# Recognizing a tryptophan on an AsnC family regulator

A tryptophan, with its broad, flat indole ring, is the most distinctive residue of this site on an AsnC family transcriptional regulator from Pseudomonadota. The binder is a 66-residue minibinder. All structures and binding effects described here come from computation, not from experiment.

Target sequence: MDLDRIDVALLNALQRDCRQTVQQLADAVGLSATPCWKRVKLLEEAGVITGYTALVDRERVGLAQCVIAEINLNRHSEDVVAQFERAVAECEAIVSCYATTGAADYVVKVLVPDIRAYDQFLHSTAFKLPGVTHVRSSVVLRELKAQTRLPIAAPAASGTAPAAPLRGGGRTGTGRRAVASSRA

Starting binder: GLSEEELADLLIEAMAANGVNTLVARRVMEAIENGEEVQYTPEELPAEVQAVVARYQAAVERRRRQ

Structure prediction before any mutation:
Amino acid sequence: MDLDRIDVALLNALQRDCRQTVQQLADAVGLSATPCWKRVKLLEEAGVITGYTALVDRERVGLAQCVIAEINLNRHSEDVVAQFERAVAECEAIVSCYATTGAADYVVKVLVPDIRAYDQFLHSTAFKLPGVTHVRSSVVLRELKAQTRLPIAAPAASGTAPAAPLRGGGRTGTGRRAVASSRA
Amino acid sequence: GLSEEELADLLIEAMAANGVNTLVARRVMEAIENGEEVQYTPEELPAEVQAVVARYQAAVERRRRQ
Repeated sequence: MDLDRIDVALLNALQRDCRQTVQQLADAVGLSATPCWKRVKLLEEAGVITGYTALVDRERVGLAQCVIAEINLNRHSEDVVAQFERAVAECEAIVSCYATTGAADYVVKVLVPDIRAYDQFLHSTAFKLPGVTHVRSSVVLRELKAQTRLPIAAPAASGTAPAAPLRGGGRTGTGRRAVASSRA
Repeated sequence: GLSEEELADLLIEAMAANGVNTLVARRVMEAIENGEEVQYTPEELPAEVQAVVARYQAAVERRRRQ
């Protein structure tokens, strides 16, 4: 799916505040309410917008300990990798997992209440993950930037056609009475 | 009478005109289109909007029975 300038503006606006009114969102991107709504619906249906959720301060909910752990496996057979990745997916204390290049096979972010809980995670969970041979822990001292908002770049204005053909050619019902909705 | 599509558009416009936020609007529209119970508080959806919800729901229900 190709994103036009309006789509990018919608995504950026929704990433900042998805609780604004329908009219406020429409105004922010220069549309009337109905075409704005229909664009957002298309982005959802295409899987560009995957969901809406609350952001939670981990320290205020008692997850004060953040650790970045580098994990190595003793074998990279498809069976061991699949078992490891499935076990990671089921572990709630692991909030991120990346298969990376470099010395580590995986890098994970672990959130637990305190260092004792992390020690328990290591011995009761991490070392029991299939194939794990080494876990190198880096205790996070400060989270200087933990941003969920993606830096979506608008298409090049001079070289990119706007979504006008999509907007003008759509059978979304917006072309019929957009005038009636202008006072919303 | 208005078509189902026209009623959907009318509901979107009514929600916009009455300051309904985008999450509530999404929840309302999805519930109606899926034939589910619409969940909202009176503060989320003014009575004017609720009337349009009822009209759109009825249109969707008529289509599903056919």

The tryptophan is target W37, and the binder surrounds it with I12 from helix 1 and A25, R26 and M29 from helix 2. The loop joining these helices runs along target residues 19 to 22. Each variant is compared with the current lead, which at first is the starting binder.

## The edge of helix 1 and the start of helix 2

The substitution E5→D leaves predicted binding essentially unchanged. Binder E5 only grazes target K38, and aspartate, with the same charge on a shorter chain, makes no lasting contact. Little seems to rest on so marginal an interaction, and the lead keeps E5.

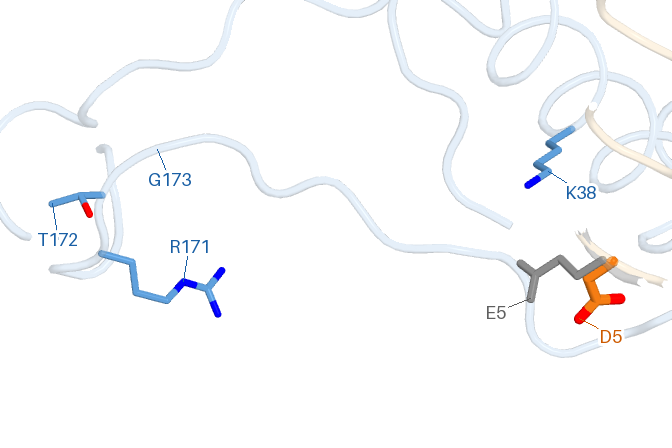
E5→D near target K38, with the old side chain in gray, the new one in orange and target residues in blue. These views use one predicted model apiece and draw its polar contacts as dashes; the description keeps to bonds found in a majority of the models.

The variant carrying T22→F and N34→R is a far better predicted binder. Binder T22 hydrogen-bonds to the backbone of target C18 and rests against target V22 and L25. Phenylalanine gives up these contacts except for L25, and reaches into a largely nonpolar pocket that also includes target L14, W37, V40 and Y52. The backbone hydrogen bond to target Q20 survives, and binder N21 gains one to the backbone of target R19.

Position 34 has no stable target contact before or after. Burial of the ring is therefore the likelier cause, although this pair alone cannot establish it. Both substitutions enter the current lead.

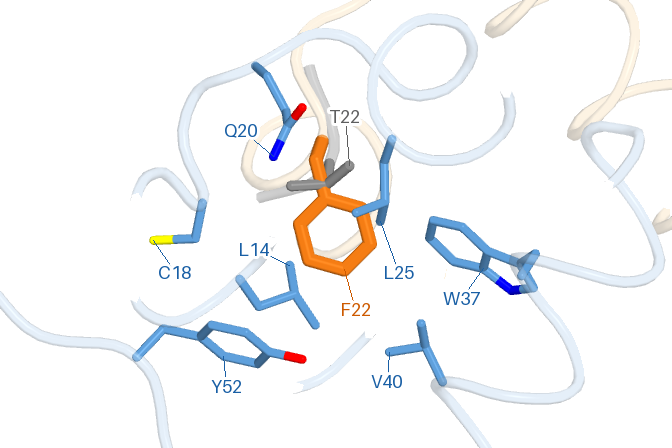
T22→F among target L14, C18, Q20, L25, W37, V40 and Y52.

## Helix 1 and the connecting loop

Together, E5→H and A16→I are predicted to destabilize the complex severely. No reliable binding arrangement emerges, so the new contacts are unknown. In the lead, binder A16 sits against target V22 and Q23, where a branched isoleucine may not fit. Histidine also removes a negative charge near target K38, and the two effects cannot be separated.

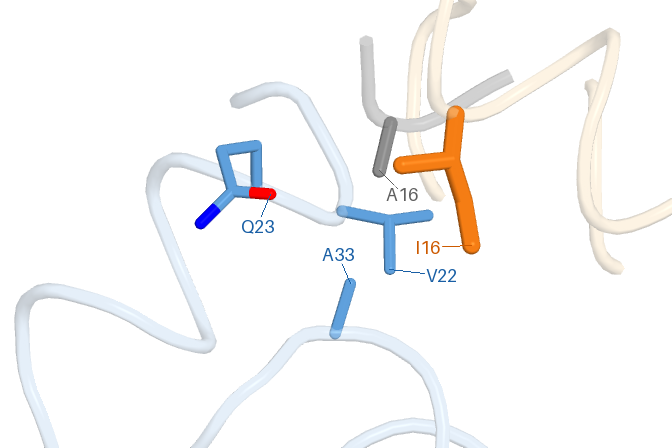
A16→I with target V22, Q23 and A33.

With V20→I, predicted binding holds about level. Both residues pair with target V22 through a backbone hydrogen bond, to which an extra side-chain carbon has little to add. The lead retains valine.

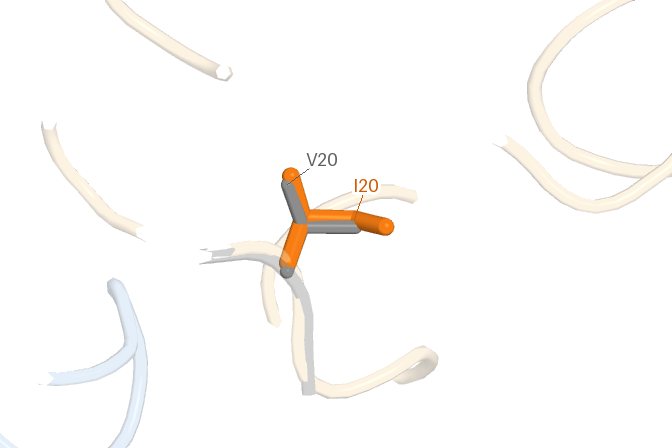
V20→I, with no target residue near enough to be drawn.

Combining I12→L with V20→A gives a much poorer predicted binder. Binder I12 lies against target A33 and W37, whereas leucine touches T34 and W37. Alanine preserves the backbone bond to target V22, but binder A16 loses contact with target Q23. Leucine's different branching may shift helix 1, or alanine may support the loop less well. Either could be responsible, and neither is kept.

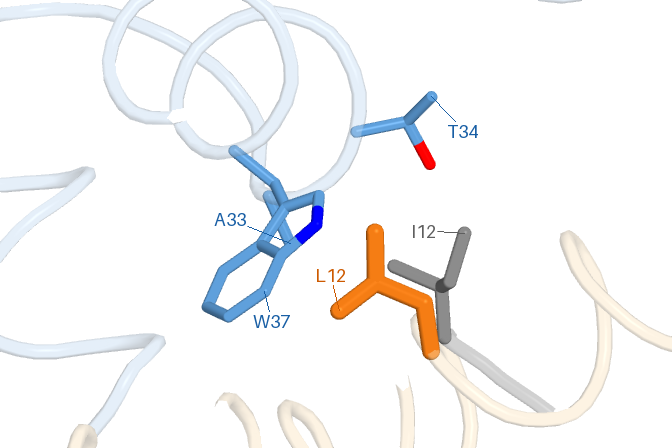
I12→L with target A33, T34 and W37, the old binder overlaid on the new pose.

E13→A is predicted to destabilize the complex. Binder E13 hydrogen-bonds to both the side chain and the backbone of target T34, near the start of a target helix, where a carboxylate can satisfy exposed amide groups. Alanine merely brushes T34. The lost bonds probably explain the decline, and glutamate stays.

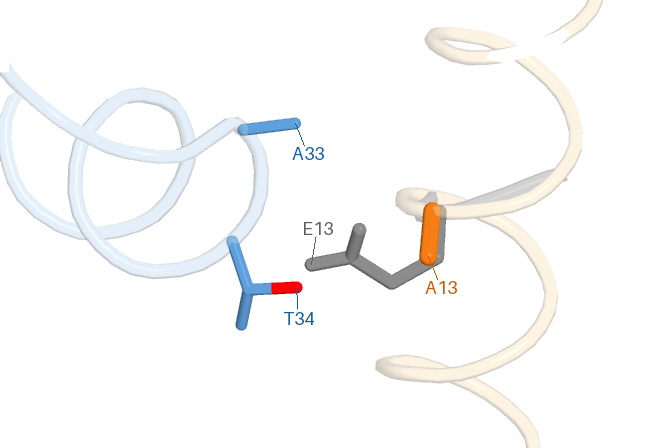
E13→A beside target A33 and T34.

N21→K yields a better predicted binder. The binder's asparagine leans on target R19 and hydrogen-bonds to its backbone, while lysine only skims target R19, Q20, T21 and V22. Elsewhere, binder R26 gains a packing contact with target E44. These changes offer no clear explanation, since position 21 itself makes weaker contacts than before. The current lead now carries K21, F22 and R34.

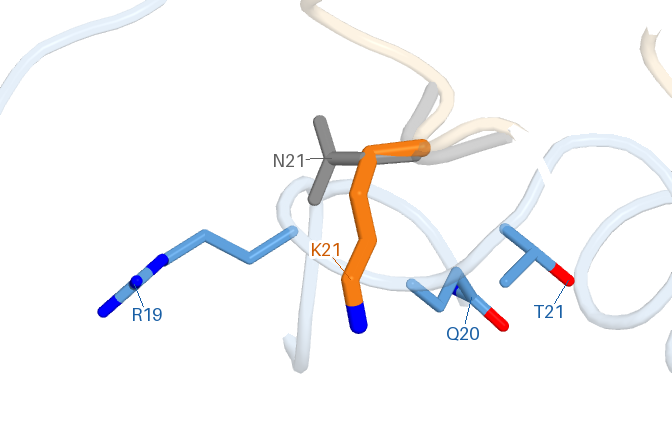
N21→K alongside target R19, Q20 and T21.

## Around the tryptophan and its neighboring pocket

The pair I12→H and F22→Y is predicted to destabilize the complex greatly. Histidine still touches target W37 and hydrogen-bonds to it, but loses target A33. Tyrosine adds a hydrogen bond to target Y52 and loses target V40. Binder R26 also stops packing against target E44 and Y52, and binder E30 comes near the like-charged E44. The new hydrogen bonds apparently do not pay for placing polar groups on nonpolar surfaces, though this variant cannot divide the cost between them. The lead is unchanged.

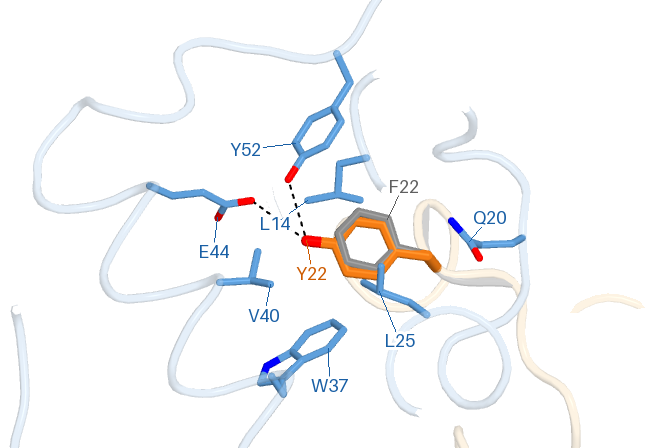
F22→Y among target L14, Q20, L25, W37, V40, E44 and Y52, the old binder overlaid on the new pose.

The L23→R variant is a poorer predicted binder. Binder L23 covers target C18 and Y52, next to the pocket. Arginine loses Y52 and scarcely reaches C18, suggesting that a compact hydrocarbon suits this patch better than a long, charged chain. Leucine remains.

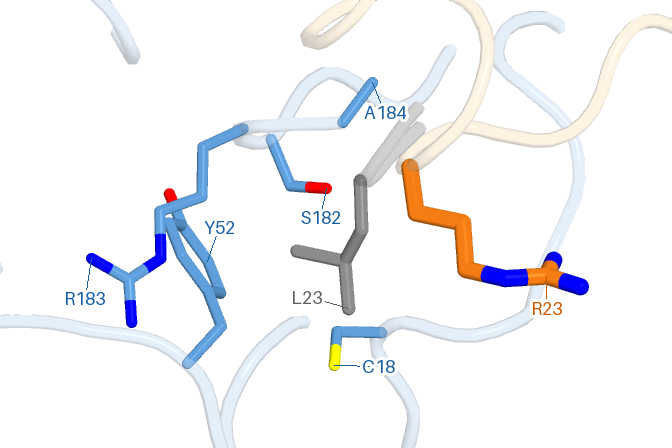
L23→R near target C18 and Y52.

R26→K is predicted to make little difference to stability. Like arginine, lysine lies along target W37 and Y52 and forms a salt bridge with target E44. It no longer packs against E44, and binder E30 approaches that acidic residue, at no evident cost. The two basic residues appear interchangeable, and the lead keeps R26.

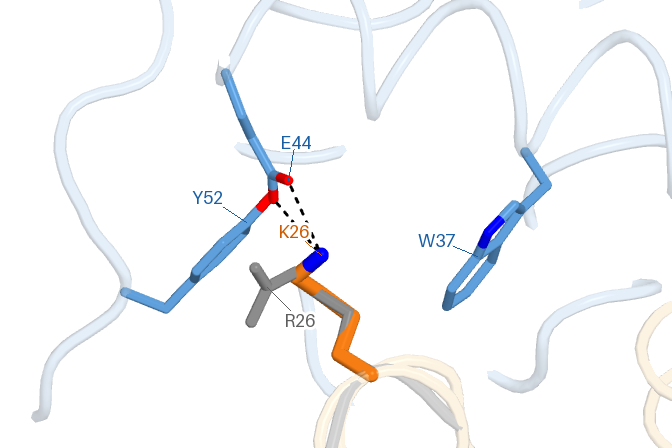
R26→K with target W37, E44 and Y52.

On its own, F22→Y makes a poorer predicted binder. Tyrosine keeps the contacts with target L14, L25, W37 and Y52 and the backbone bond to target Q20, but again exchanges V40 for a hydrogen bond to Y52. A hydroxyl is costly to strip of water and may displace the ring. The loss is smaller than with I12→H present, which suggests that histidine carried a penalty of its own. Phenylalanine is retained.

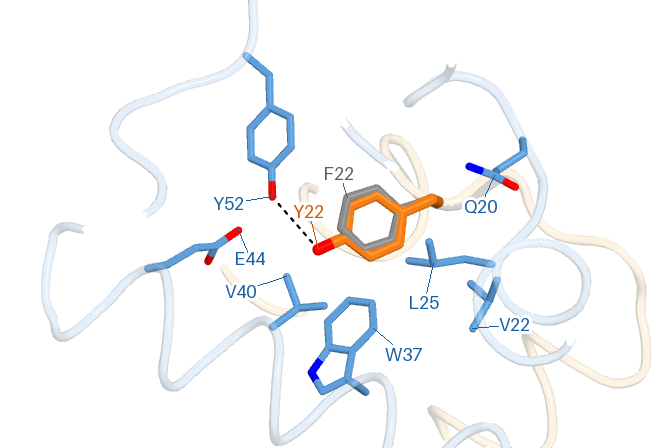
F22→Y with target Q20, V22, L25, W37, V40, E44 and Y52.

Reversing the earlier substitution with F22→T is predicted to destabilize the complex sharply. Threonine hydrogen-bonds to the backbone of target Q20, T21 and V22, but all of the ring's packing disappears. Binder I12 loses target A33, a salt bridge between binder E5 and target K38 is lost, and binder E30 nears target E44. Because R34 is still present, this variant isolates position 22 and supports crediting the earlier gain to phenylalanine, which stays in the lead.

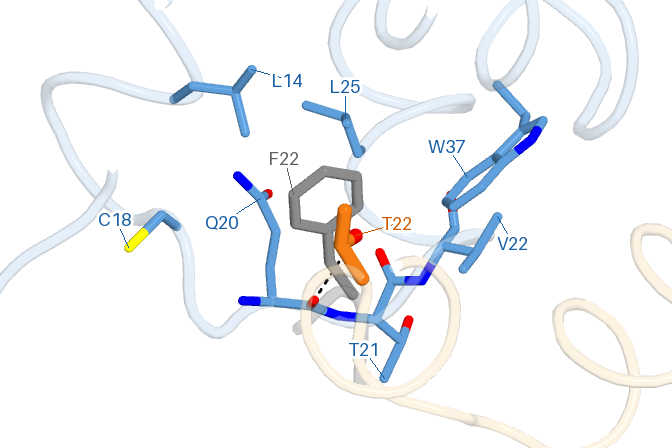
F22→T among target L14, C18, Q20, T21, V22, L25 and W37.

F22→P also gives a far poorer predicted binder, and the complex cannot be modelled with confidence. Proline is too small to replace the phenyl ring, and it lacks the amide hydrogen that probably supplies the backbone bond to target Q20. Both deficits may contribute, and the substitution is dropped.

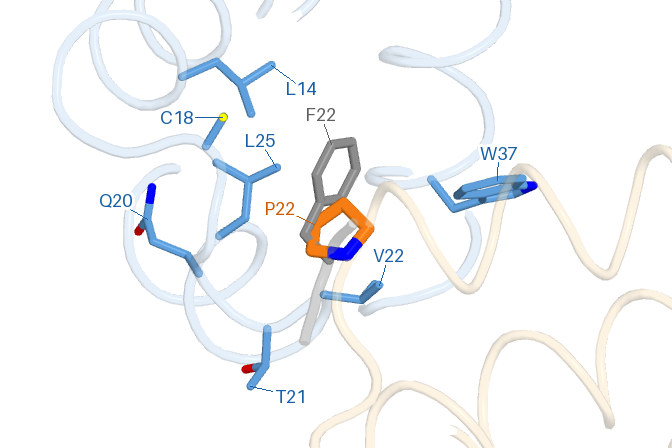
F22→P with target L14, C18, Q20, T21, V22, L25 and W37.

## The polar rim

Introduced together, E13→L and K21→Q are predicted to destabilize the complex. Leucine cannot reproduce the hydrogen bonds to target T34 and only lightly touches it and target A33. Glutamine skims the same target residues as lysine, R19 through V22. The result with E13→A points toward the missing glutamate, although position 21 may share in the loss. Neither substitution is adopted.

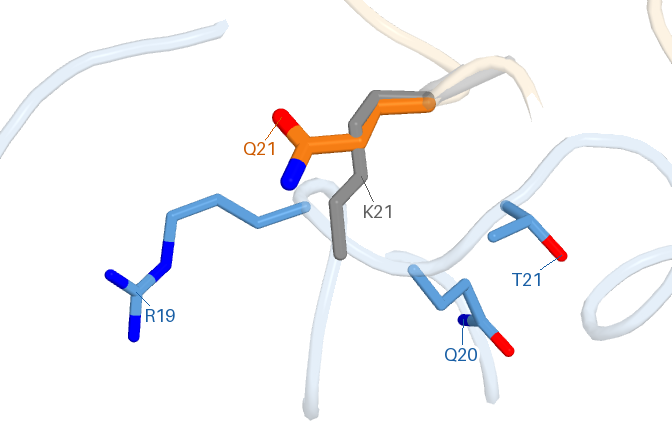
K21→Q beside target R19, Q20 and T21.

The variant with D9→N and R26→V is about as good a predicted binder as the current lead. Asparagine stays against target T34 but loses the salt bridge to target K38. Valine keeps target W37 while giving up Y52 and the salt bridge to E44, which binder E30 again approaches. Exposed ion pairs compete with water and often contribute little, which would fit, though opposing effects of the two substitutions cannot be excluded. The lead keeps D9 and R26.

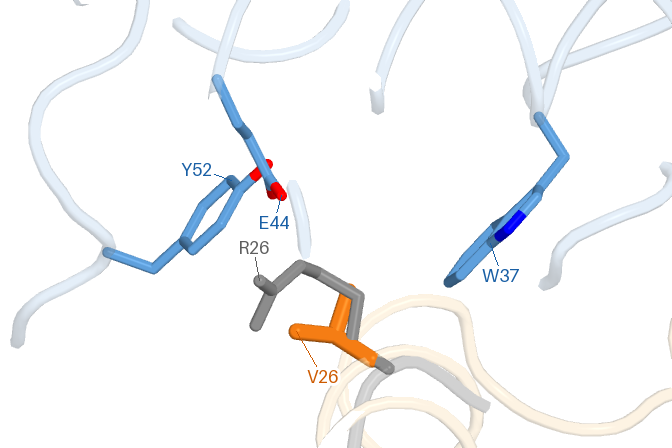
R26→V with target W37, E44 and Y52.

## What the site favors

The best design overall carries N21→K, T22→F and N34→R, and it is a far better predicted binder than the starting sequence, with a confidently modelled interface.

Final binder: GLSEEELADLLIEAMAANGVKFLVARRVMEAIERGEEVQYTPEELPAEVQAVVARYQAAVERRRRQ

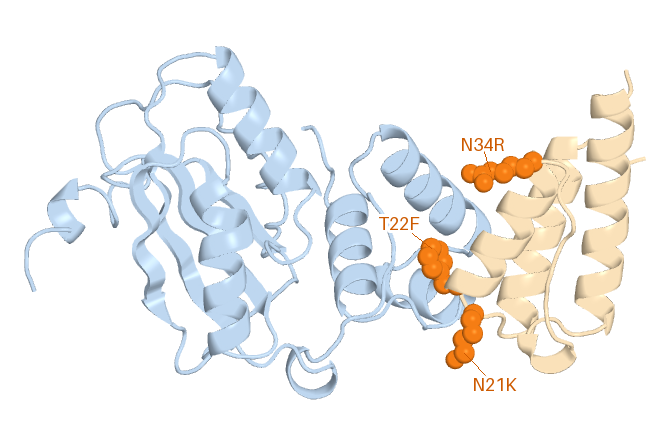
The final complex, with the target in pale blue, the binder in pale orange and side chains that differ from the start as orange spheres.

Above all, the predictions favor phenylalanine at binder position 22, filling the pocket of target L14, L25, W37, V40 and Y52. Around it they favor leucine at 23, over target C18 and Y52, and glutamate at 13, hydrogen-bonded to target T34. Lysine is preferred to asparagine at 21, for unclear reasons. Isoleucine at 12 and alanine at 16 are the safer choices, although their replacements were tested only in pairs. Binder A25 and M29 complete the surface against target W37 but were never varied.

The rim appears more tolerant: aspartate serves at 5, isoleucine at 20 and lysine at 26, and the salt bridges from 9 and 26 can be given up together with little predicted change. The predictions weigh against a hydroxyl, a small side chain or proline at 22, arginine at 23, and nonpolar residues at 13. On this target, they discourage trading close nonpolar packing for extra hydrogen bonds.